Mutations in a nanobody designed against a PPM-type phosphatase domain

The target is a PPM-type phosphatase domain-containing protein from a Chloroflexota bacterium.

Target sequence: MLWLGQFGIADGKAQEETPWVGVFPDETRGPEASDLLLIVQPATAESVEFCSELKEAVGSVFHKSKLSLTGGLLRALREAHENLREWNRKSLKEHWVAAGISCAAVRGNEVYLAQVAPAGAAFYRTSEIRQVRPQLADALEPLGMFDEFWPEFSLFEMEEGDRLLLMTPGLAQSLPEEGLAGSLALPADEVLPAVYRQANALPDCGAVLIAALPSLEGDVEEPSAKLIADG

Starting nanobody and initial baseline, numbered sequentially along the chain: QVQLQESGGGLVQAGGSLRLSCAASAAKSTPFFMGWYRQAPGKERAAAAAARRGGSASAADSVKGRFTISRDNAKNTVYLQMNSLKPEDTAVYYCAANRGILTGDFYWGQGTQVTVSS

Predicted structure:
Amino acid sequence: MLWLGQFGIADGKAQEETPWVGVFPDETRGPEASDLLLIVQPATAESVEFCSELKEAVGSVFHKSKLSLTGGLLRALREAHENLREWNRKSLKEHWVAAGISCAAVRGNEVYLAQVAPAGAAFYRTSEIRQVRPQLADALEPLGMFDEFWPEFSLFEMEEGDRLLLMTPGLAQSLPEEGLAGSLALPADEVLPAVYRQANALPDCGAVLIAALPSLEGDVEEPSAKLIADG
Amino acid sequence: QVQLQESGGGLVQAGGSLRLSCAASAAKSTPFFMGWYRQAPGKERAAAAAARRGGSASAADSVKGRFTISRDNAKNTVYLQMNSLKPEDTAVYYCAANRGILTGDFYWGQGTQVTVSS
Repeated sequence: MLWLGQFGIADGKAQEETPWVGVFPDETRGPEASDLLLIVQPATAESVEFCSELKEAVGSVFHKSKLSLTGGLLRALREAHENLREWNRKSLKEHWVAAGISCAAVRGNEVYLAQVAPAGAAFYRTSEIRQVRPQLADALEPLGMFDEFWPEFSLFEMEEGDRLLLMTPGLAQSLPEEGLAGSLALPADEVLPAVYRQANALPDCGAVLIAALPSLEGDVEEPSAKLIADG
Repeated sequence: QVQLQESGGGLVQAGGSLRLSCAASAAKSTPFFMGWYRQAPGKERAAAAAARRGGSASAADSVKGRFTISRDNAKNTVYLQMNSLKPEDTAVYYCAANRGILTGDFYWGQGTQVTVSS
């Protein structure tokens, strides 16, 4: 079963709602329920104002979709990309909007991750971390900037003790890999507080944790997307 | 529906000035974006100057230093001060507004003619 948590910092303060973190629970509750979790990274200072609109649009399109999980993720990101392209085509360059995103669709023990740079995530298994981010350095092509649209997909079949942490890139850059590994090794409910303590100097950042817990008798526990590090 | 009402166009000599005004009516909230676009004969409509609700304002390179946009959010009104006008500034000027990038449509005024004689 998967434990879900998040925190966001805006204007130097932890808040329940921030532009960078989106949590979109599936209103249906059953083995087919799929929650959407996302991190939005503005690619320019001019894009900061639009992050909340972007996360809401992606969340809405994903949950209205009747496609597969990867089809739903792709549709949500493609629609956002095309709308941003149209805005940018009509706008002065100084008003162009572009963003990176990490979107995780969670169903059962499976996590489908779609990323458009700038984006960052870390996968933790058996005391080792693997960085999970778009691989092509010269393909830093945020949503809205170019005609081409190339999200990168990953699938994680989560096993007991596994952790997937989505982060705004600035947060990821500020965390030494050794310290991050130490934080991800903690009990699930202690990971985000530990990461938050390392992030508290950042004015704007966010993180989402997906942690696989030991199975319990009965085997069913609802995913929960709660944790605001409020000091 | 947002309705845009433009005023201030006309005929002016090269080197002169005009001030365009555009008010948004029937808007239920302050538009995120208001701006001025222009279309010269035989050309596509292009942005001349724009202002976002948060105060960011810009003008196209071809008119920077000559055109200044300002915005009164309380009145949902945008103004374009056009100085040092040139014959190549002759165009129909359209007011535009948008309430949000992913959730709002672009709204257009009917346009006002600016003619700069040499």

All structures and binding outcomes here are computed predictions, and none has been measured.

1. Mutating nanobody Arg52 to Tyr in CDR2 is strongly disfavored by the calculation. The arginine forms salt bridges with target Glu46 and Glu49, hydrogen-bonds to the Glu46 backbone and lies against Phe50 and His95. With tyrosine, no reliable complex emerges, probably because a neutral ring cannot replace a positive charge beside these glutamates.

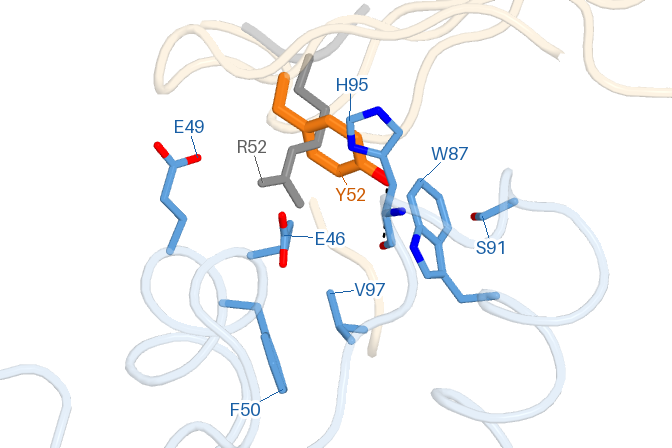
Arg52 to Tyr near target Glu46, Glu49 and His95, with the old side chain gray, the new one orange and target residues blue. Dashes in these pictures mark polar contacts in a single prediction; a bond that most other predictions lack is treated as absent in the text.

2. Phe32 to Leu (CDR1), Ala50 to Phe and Ser58 to Leu (CDR2), and Leu102 to Tyr (CDR3) are together predicted to be very harmful. In the baseline, Phe32 rests on target Phe50 and Trp87, while Leu102 fits among target Glu53, Leu54, Ala57, Asn83 and Leu84. The variant's placement is uncertain; lost or crowded packing could be responsible.

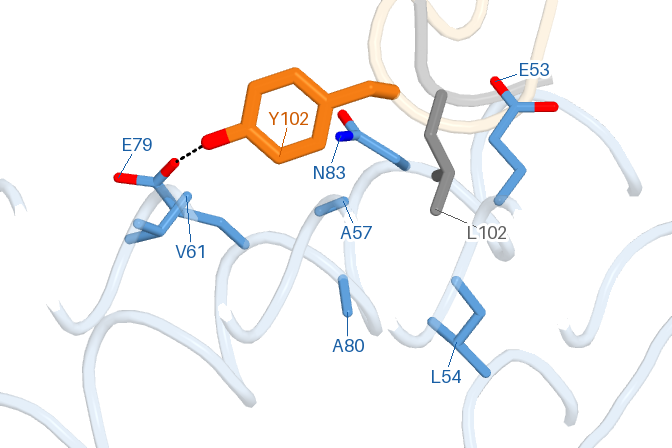
Leu102 to Tyr near target Glu53, Leu54, Ala57 and Asn83.

3. The calculation strongly disfavors Ala57 to Ser (CDR2) with Ile101 to Leu (CDR3). The alanine only grazes target His95, whereas Ile101 covers the hydrophobic patch of target Phe50, Leu84, Trp87 and Val97. No dependable binding mode remains. The patch may be sensitive to side-chain shape, though the serine could also contribute.

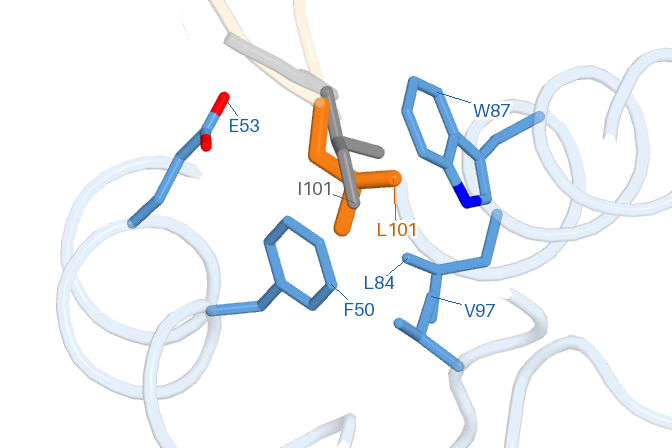
Ile101 to Leu near target Phe50, Leu84, Trp87 and Val97.

4. Combining Phe33 to Tyr (CDR1), Arg52 to Tyr, Ser58 to Asn and Leu102 to Glu is predicted to be very harmful. The model cannot settle on a complex. Tyr52 alone had that effect in round 1, and Glu102 would also put a negative charge near target Glu53 and a hydrophobic surface.

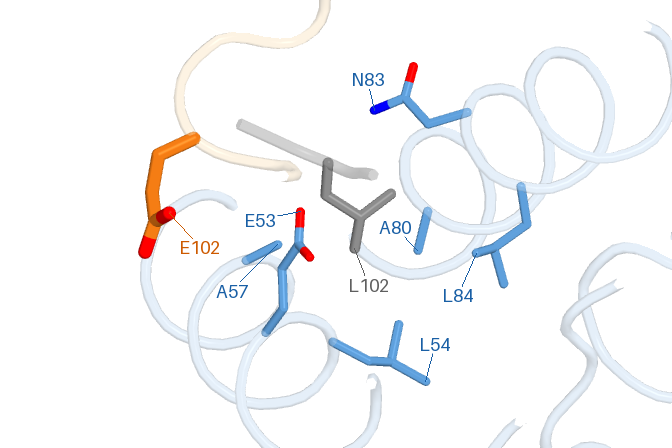
Leu102 to Glu, overlaid on the baseline pose, near target Glu53, Leu54 and Leu84.

5. Phe33 to Ile with Phe106 to Leu (CDR3) is disfavored by the calculation. Both phenylalanines lean on target Trp87, and Phe106 also meets Lys90. The variant has no reliable placement, perhaps because shrinking both leaves the tryptophan poorly covered.

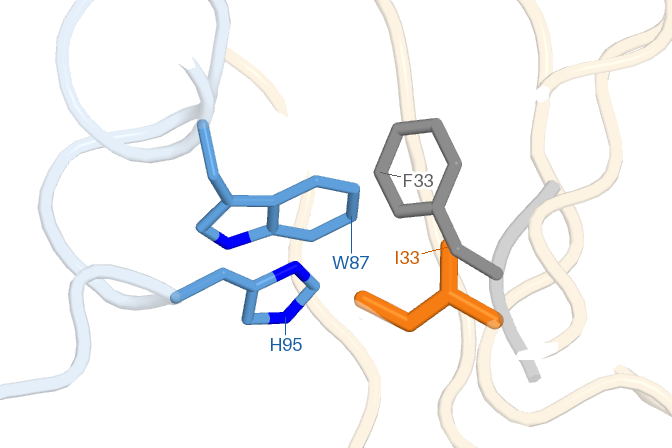
Phe33 to Ile near target Trp87 and His95.

6. Phe33 to Leu, with Asn98 to Ser, Leu102 to Ser and Thr103 to Leu in CDR3, is predicted to be harmless but brings no gain. Leu33 and Ser98 still contact target Trp87. Ser102 gives up the leucine's packing and Ile101 loses target Val97, while Leu103 reaches target Glu86, possibly compensating. The baseline is kept.

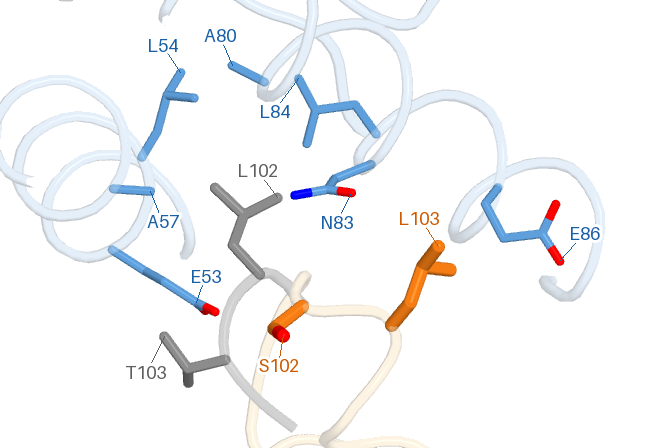
Leu102 to Ser and Thr103 to Leu near target Glu53, Leu84 and Glu86.

7. Gly54 to Asn (CDR2) with Asn98 to Asp is favored by the calculation and becomes the baseline. Position 54 still brushes target Glu49, and position 98 still rests on target Trp87. The gains lie nearby: nanobody Arg53 forms a salt bridge with target Glu49, and Thr103 hydrogen-bonds to target Glu53. The effect may be indirect, through loop positioning.

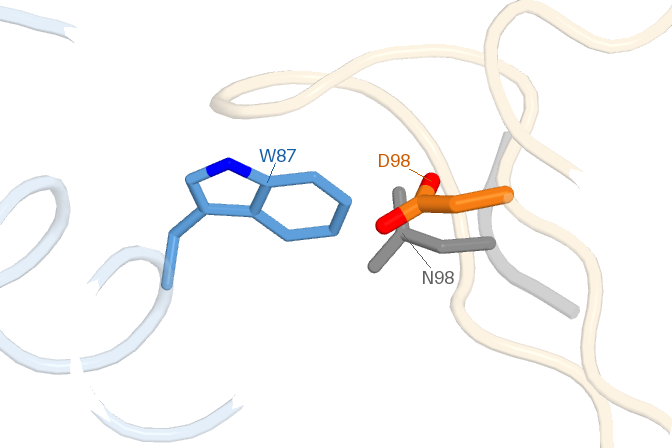
Asn98 to Asp beside target Trp87.

8. Arg52 to Tyr with Gly104 to Pro (CDR3) is predicted to be very harmful. Tyr52 still touches target His95 but loses the arginine's bonds to Glu46 and Glu49, and nanobody Arg53 loses its salt bridge too. Pro104 gains packing on target Glu86 and a backbone hydrogen bond to Lys90, apparently too little to offset the lost charge pairing.

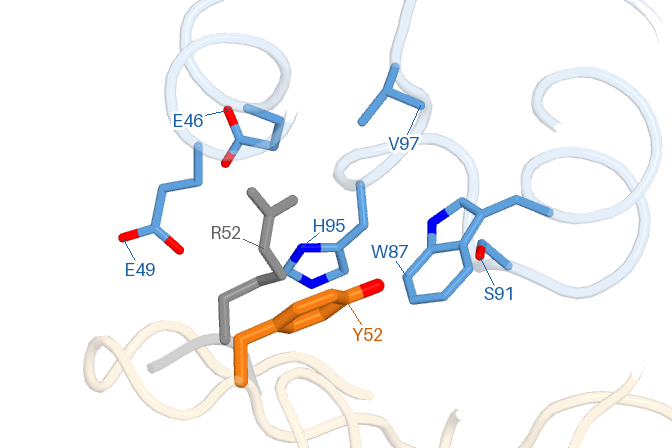
Arg52 to Tyr near target Glu46, Glu49 and His95.

9. The calculation disfavors Leu102 to His with Thr103 to His. His102 keeps target Ala57 and forms a backbone hydrogen bond to Asn83, but leaves Glu53, Leu54 and Leu84. His103 loses the threonine's hydrogen bonds to target Glu53. These bulky polar rings seem to fit the helical surface poorly.

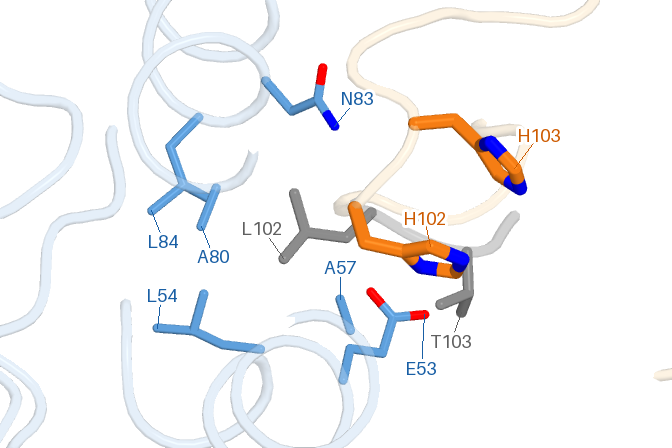
Leu102 to His and Thr103 to His near target Glu53, Ala57 and Asn83.

10. Phe32 to Ile, Phe33 to Tyr, Ile101 to Thr and Phe106 to Pro are jointly predicted to be very harmful. Each original residue lies against target Trp87, and no convincing complex forms without them. Reduced hydrophobic cover is a plausible cause, although no single mutation can be blamed.

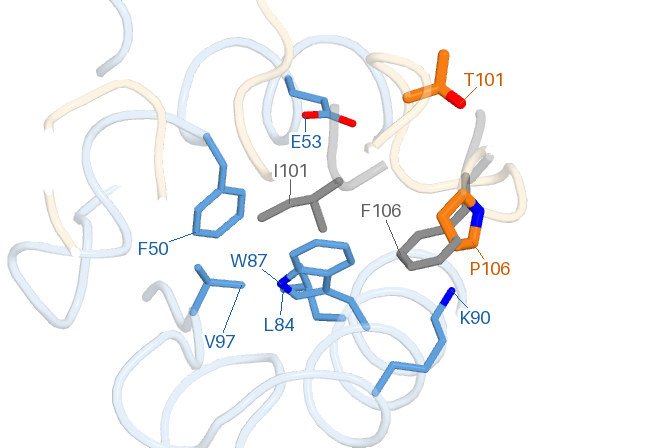
Ile101 to Thr and Phe106 to Pro, overlaid on the baseline pose, near target Phe50, Trp87 and Lys90.

11. Phe32 to Val, with Arg53 to Lys, Asn54 to Arg and Ser56 to Pro in CDR2, is strongly disfavored by the calculation. Val32 no longer reaches target Trp87, and neither Lys53 nor Arg54 pairs with target Glu49. Pro56 replaces the serine's hydrogen bonds to target Glu46 and His95 with a backbone bond to His95. Added positive charge seems insufficient without suitable geometry.

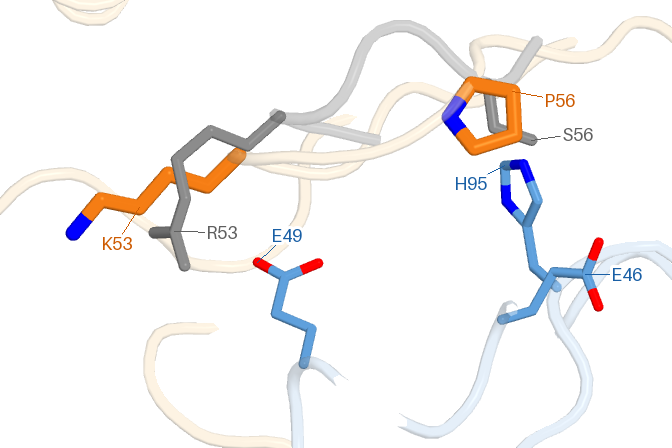
Ser56 to Pro and Arg53 to Lys near target Glu46, Glu49 and His95.

12. Phe32 to Val, Phe33 to Trp, Ala51 to Leu (CDR2) and Gly104 to Asp are together predicted to be very harmful. Val32 trades target Glu49 and Trp87 for Phe50, Trp33 stays on Trp87, and Leu51 and Asp104 make no lasting contact. The nanobody's Arg53 salt bridge and Thr103 hydrogen bonds also disappear, suggesting that the loops shift.

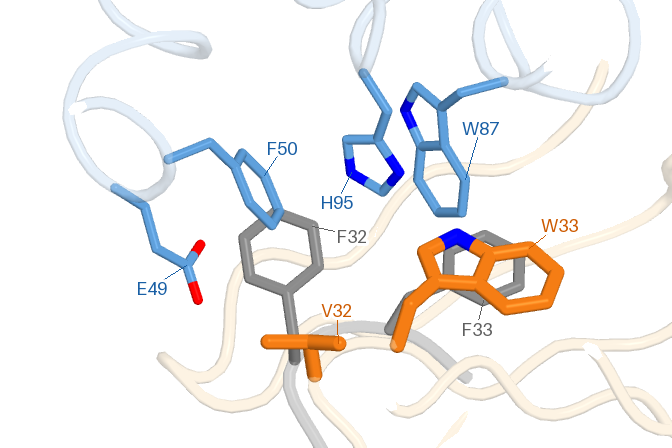
Phe32 to Val and Phe33 to Trp near target Glu49, Phe50 and Trp87.

13. The calculation favors Ser58 to Ala, Asp98 back to Asn, Ile101 to Pro and Gly104 to Pro, and this set becomes the baseline. Ala58 exchanges a hydrogen bond to target Glu94 for packing on Leu92 and Glu94, and Asn98 hydrogen-bonds to target Trp87. Pro101 retains target Phe50, Trp87 and Val97. Pro104 settles against target Asn83 and Glu86, with a backbone hydrogen bond to Lys90. The prolines may stiffen CDR3 in a suitable shape, but no mutation is tested alone.

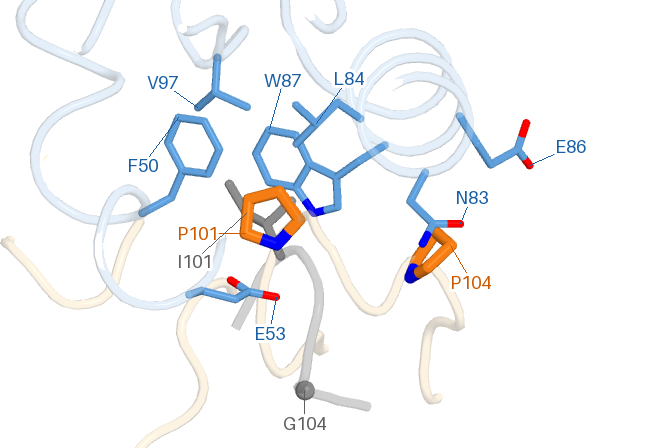
Ile101 to Pro and Gly104 to Pro near target Phe50, Asn83, Glu86 and Trp87.

14. Arg52 to Leu, Ala59 to Asn (CDR2), Pro101 to Trp and Pro104 to Tyr are predicted to be harmful as a group. Leu52 touches target Trp87 and His95 but cannot form the Glu49 salt bridge, and Asn59 remains peripheral. Trp101 spreads onto target Glu49 and Glu53, while Tyr104 hydrogen-bonds to Asn83 but loses Glu86 and Lys90. Broader contact apparently fails to replace the charge and loop rigidity.

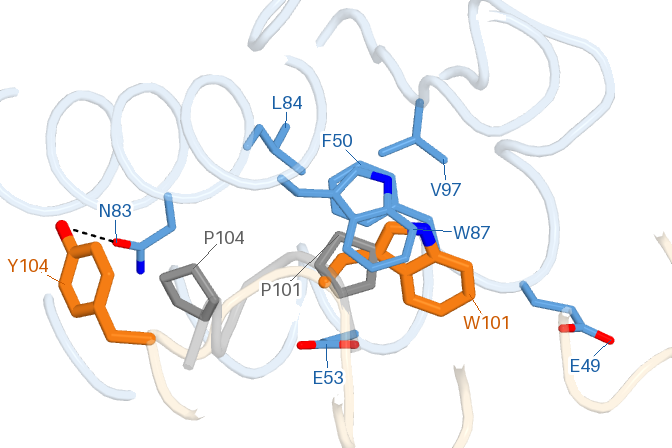
Pro101 to Trp and Pro104 to Tyr near target Phe50, Glu53, Asn83 and Trp87.

15. Gly100 to Leu (CDR3) with Leu102 to Met is neither favored nor disfavored by the calculation, so the baseline stands. Leu100 only skims target Glu53. The flexible, hydrophobic methionine preserves most of Leu102's packing, including target Phe50, Leu54, Ala80 and Leu84, though its backbone hydrogen bonds are lost and Pro101 slips off target Trp87 and Val97.

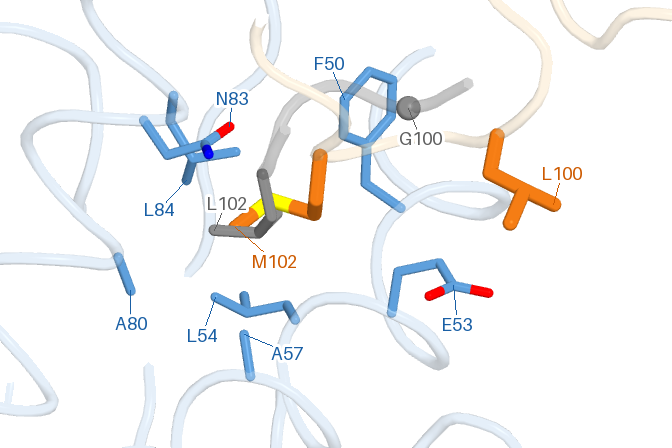
Leu102 to Met and Gly100 to Leu near target Phe50, Glu53, Leu54 and Leu84.

16. Nanobody Ala57 to Val is predicted to be helpful and is carried forward. Like alanine, valine only grazes target His95, so its own contacts do not explain the gain. Elsewhere, Ser56 hydrogen-bonds to target Glu46 and Pro104 reaches target Trp87, perhaps because the branched side chain steadies CDR2.

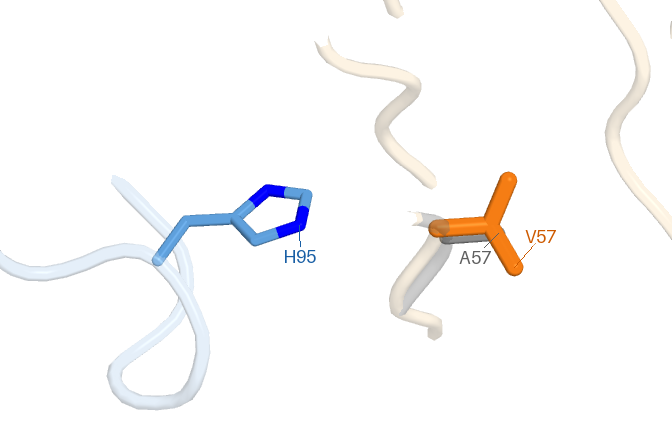
Ala57 to Val beside target His95.

The round 16 design is the best overall, with a confidently modelled interface, and the calculation strongly favors it over the start. It carries Asn54, Val57, Ala58, Pro101 and Pro104.

Final sequence: QVQLQESGGGLVQAGGSLRLSCAASAAKSTPFFMGWYRQAPGKERAAAAAARRNGSVAAADSVKGRFTISRDNAKNTVYLQMNSLKPEDTAVYYCAANRGPLTPDFYWGQGTQVTVSS

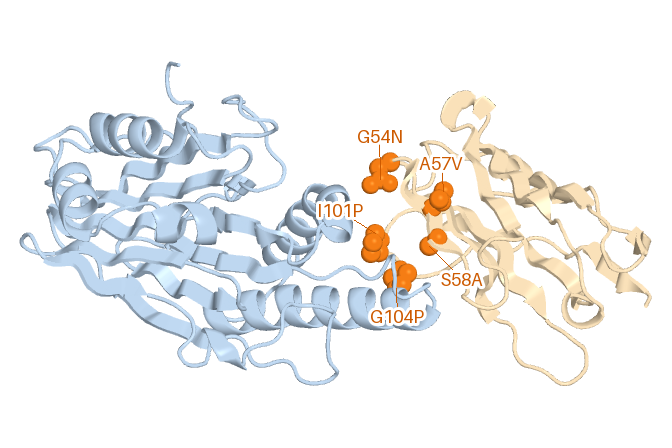
The final complex, with the target pale blue, the nanobody pale orange and side chains that differ from the start as orange spheres.

The predictions favor a binder that combines charge pairing with close hydrophobic packing. Target Glu46 and Glu49 call for arginine at nanobody position 52, supported by Arg53 and hydrogen bonds from Asn54 and Ser56. Target Trp87 is covered by Phe32, Phe33, Asn98, Phe106 and the CDR3 prolines, with Pro101 also reaching target Phe50 and Val97. Leucine or methionine at 102 suits the surface around target Leu54, Ala80 and Leu84, although one serine-containing combination is tolerated. A small Ala58 fits against the target's Leu92 to His95 loop, while framework Tyr37 and Lys64 engage target Lys90 and Glu94, respectively.

The clearest change to avoid is replacing Arg52. The predictions also disfavor shrinking Phe32, replacing several aromatics around target Trp87 at once, and placing charged or bulky polar residues at 102, though these cautions rest on combined mutations.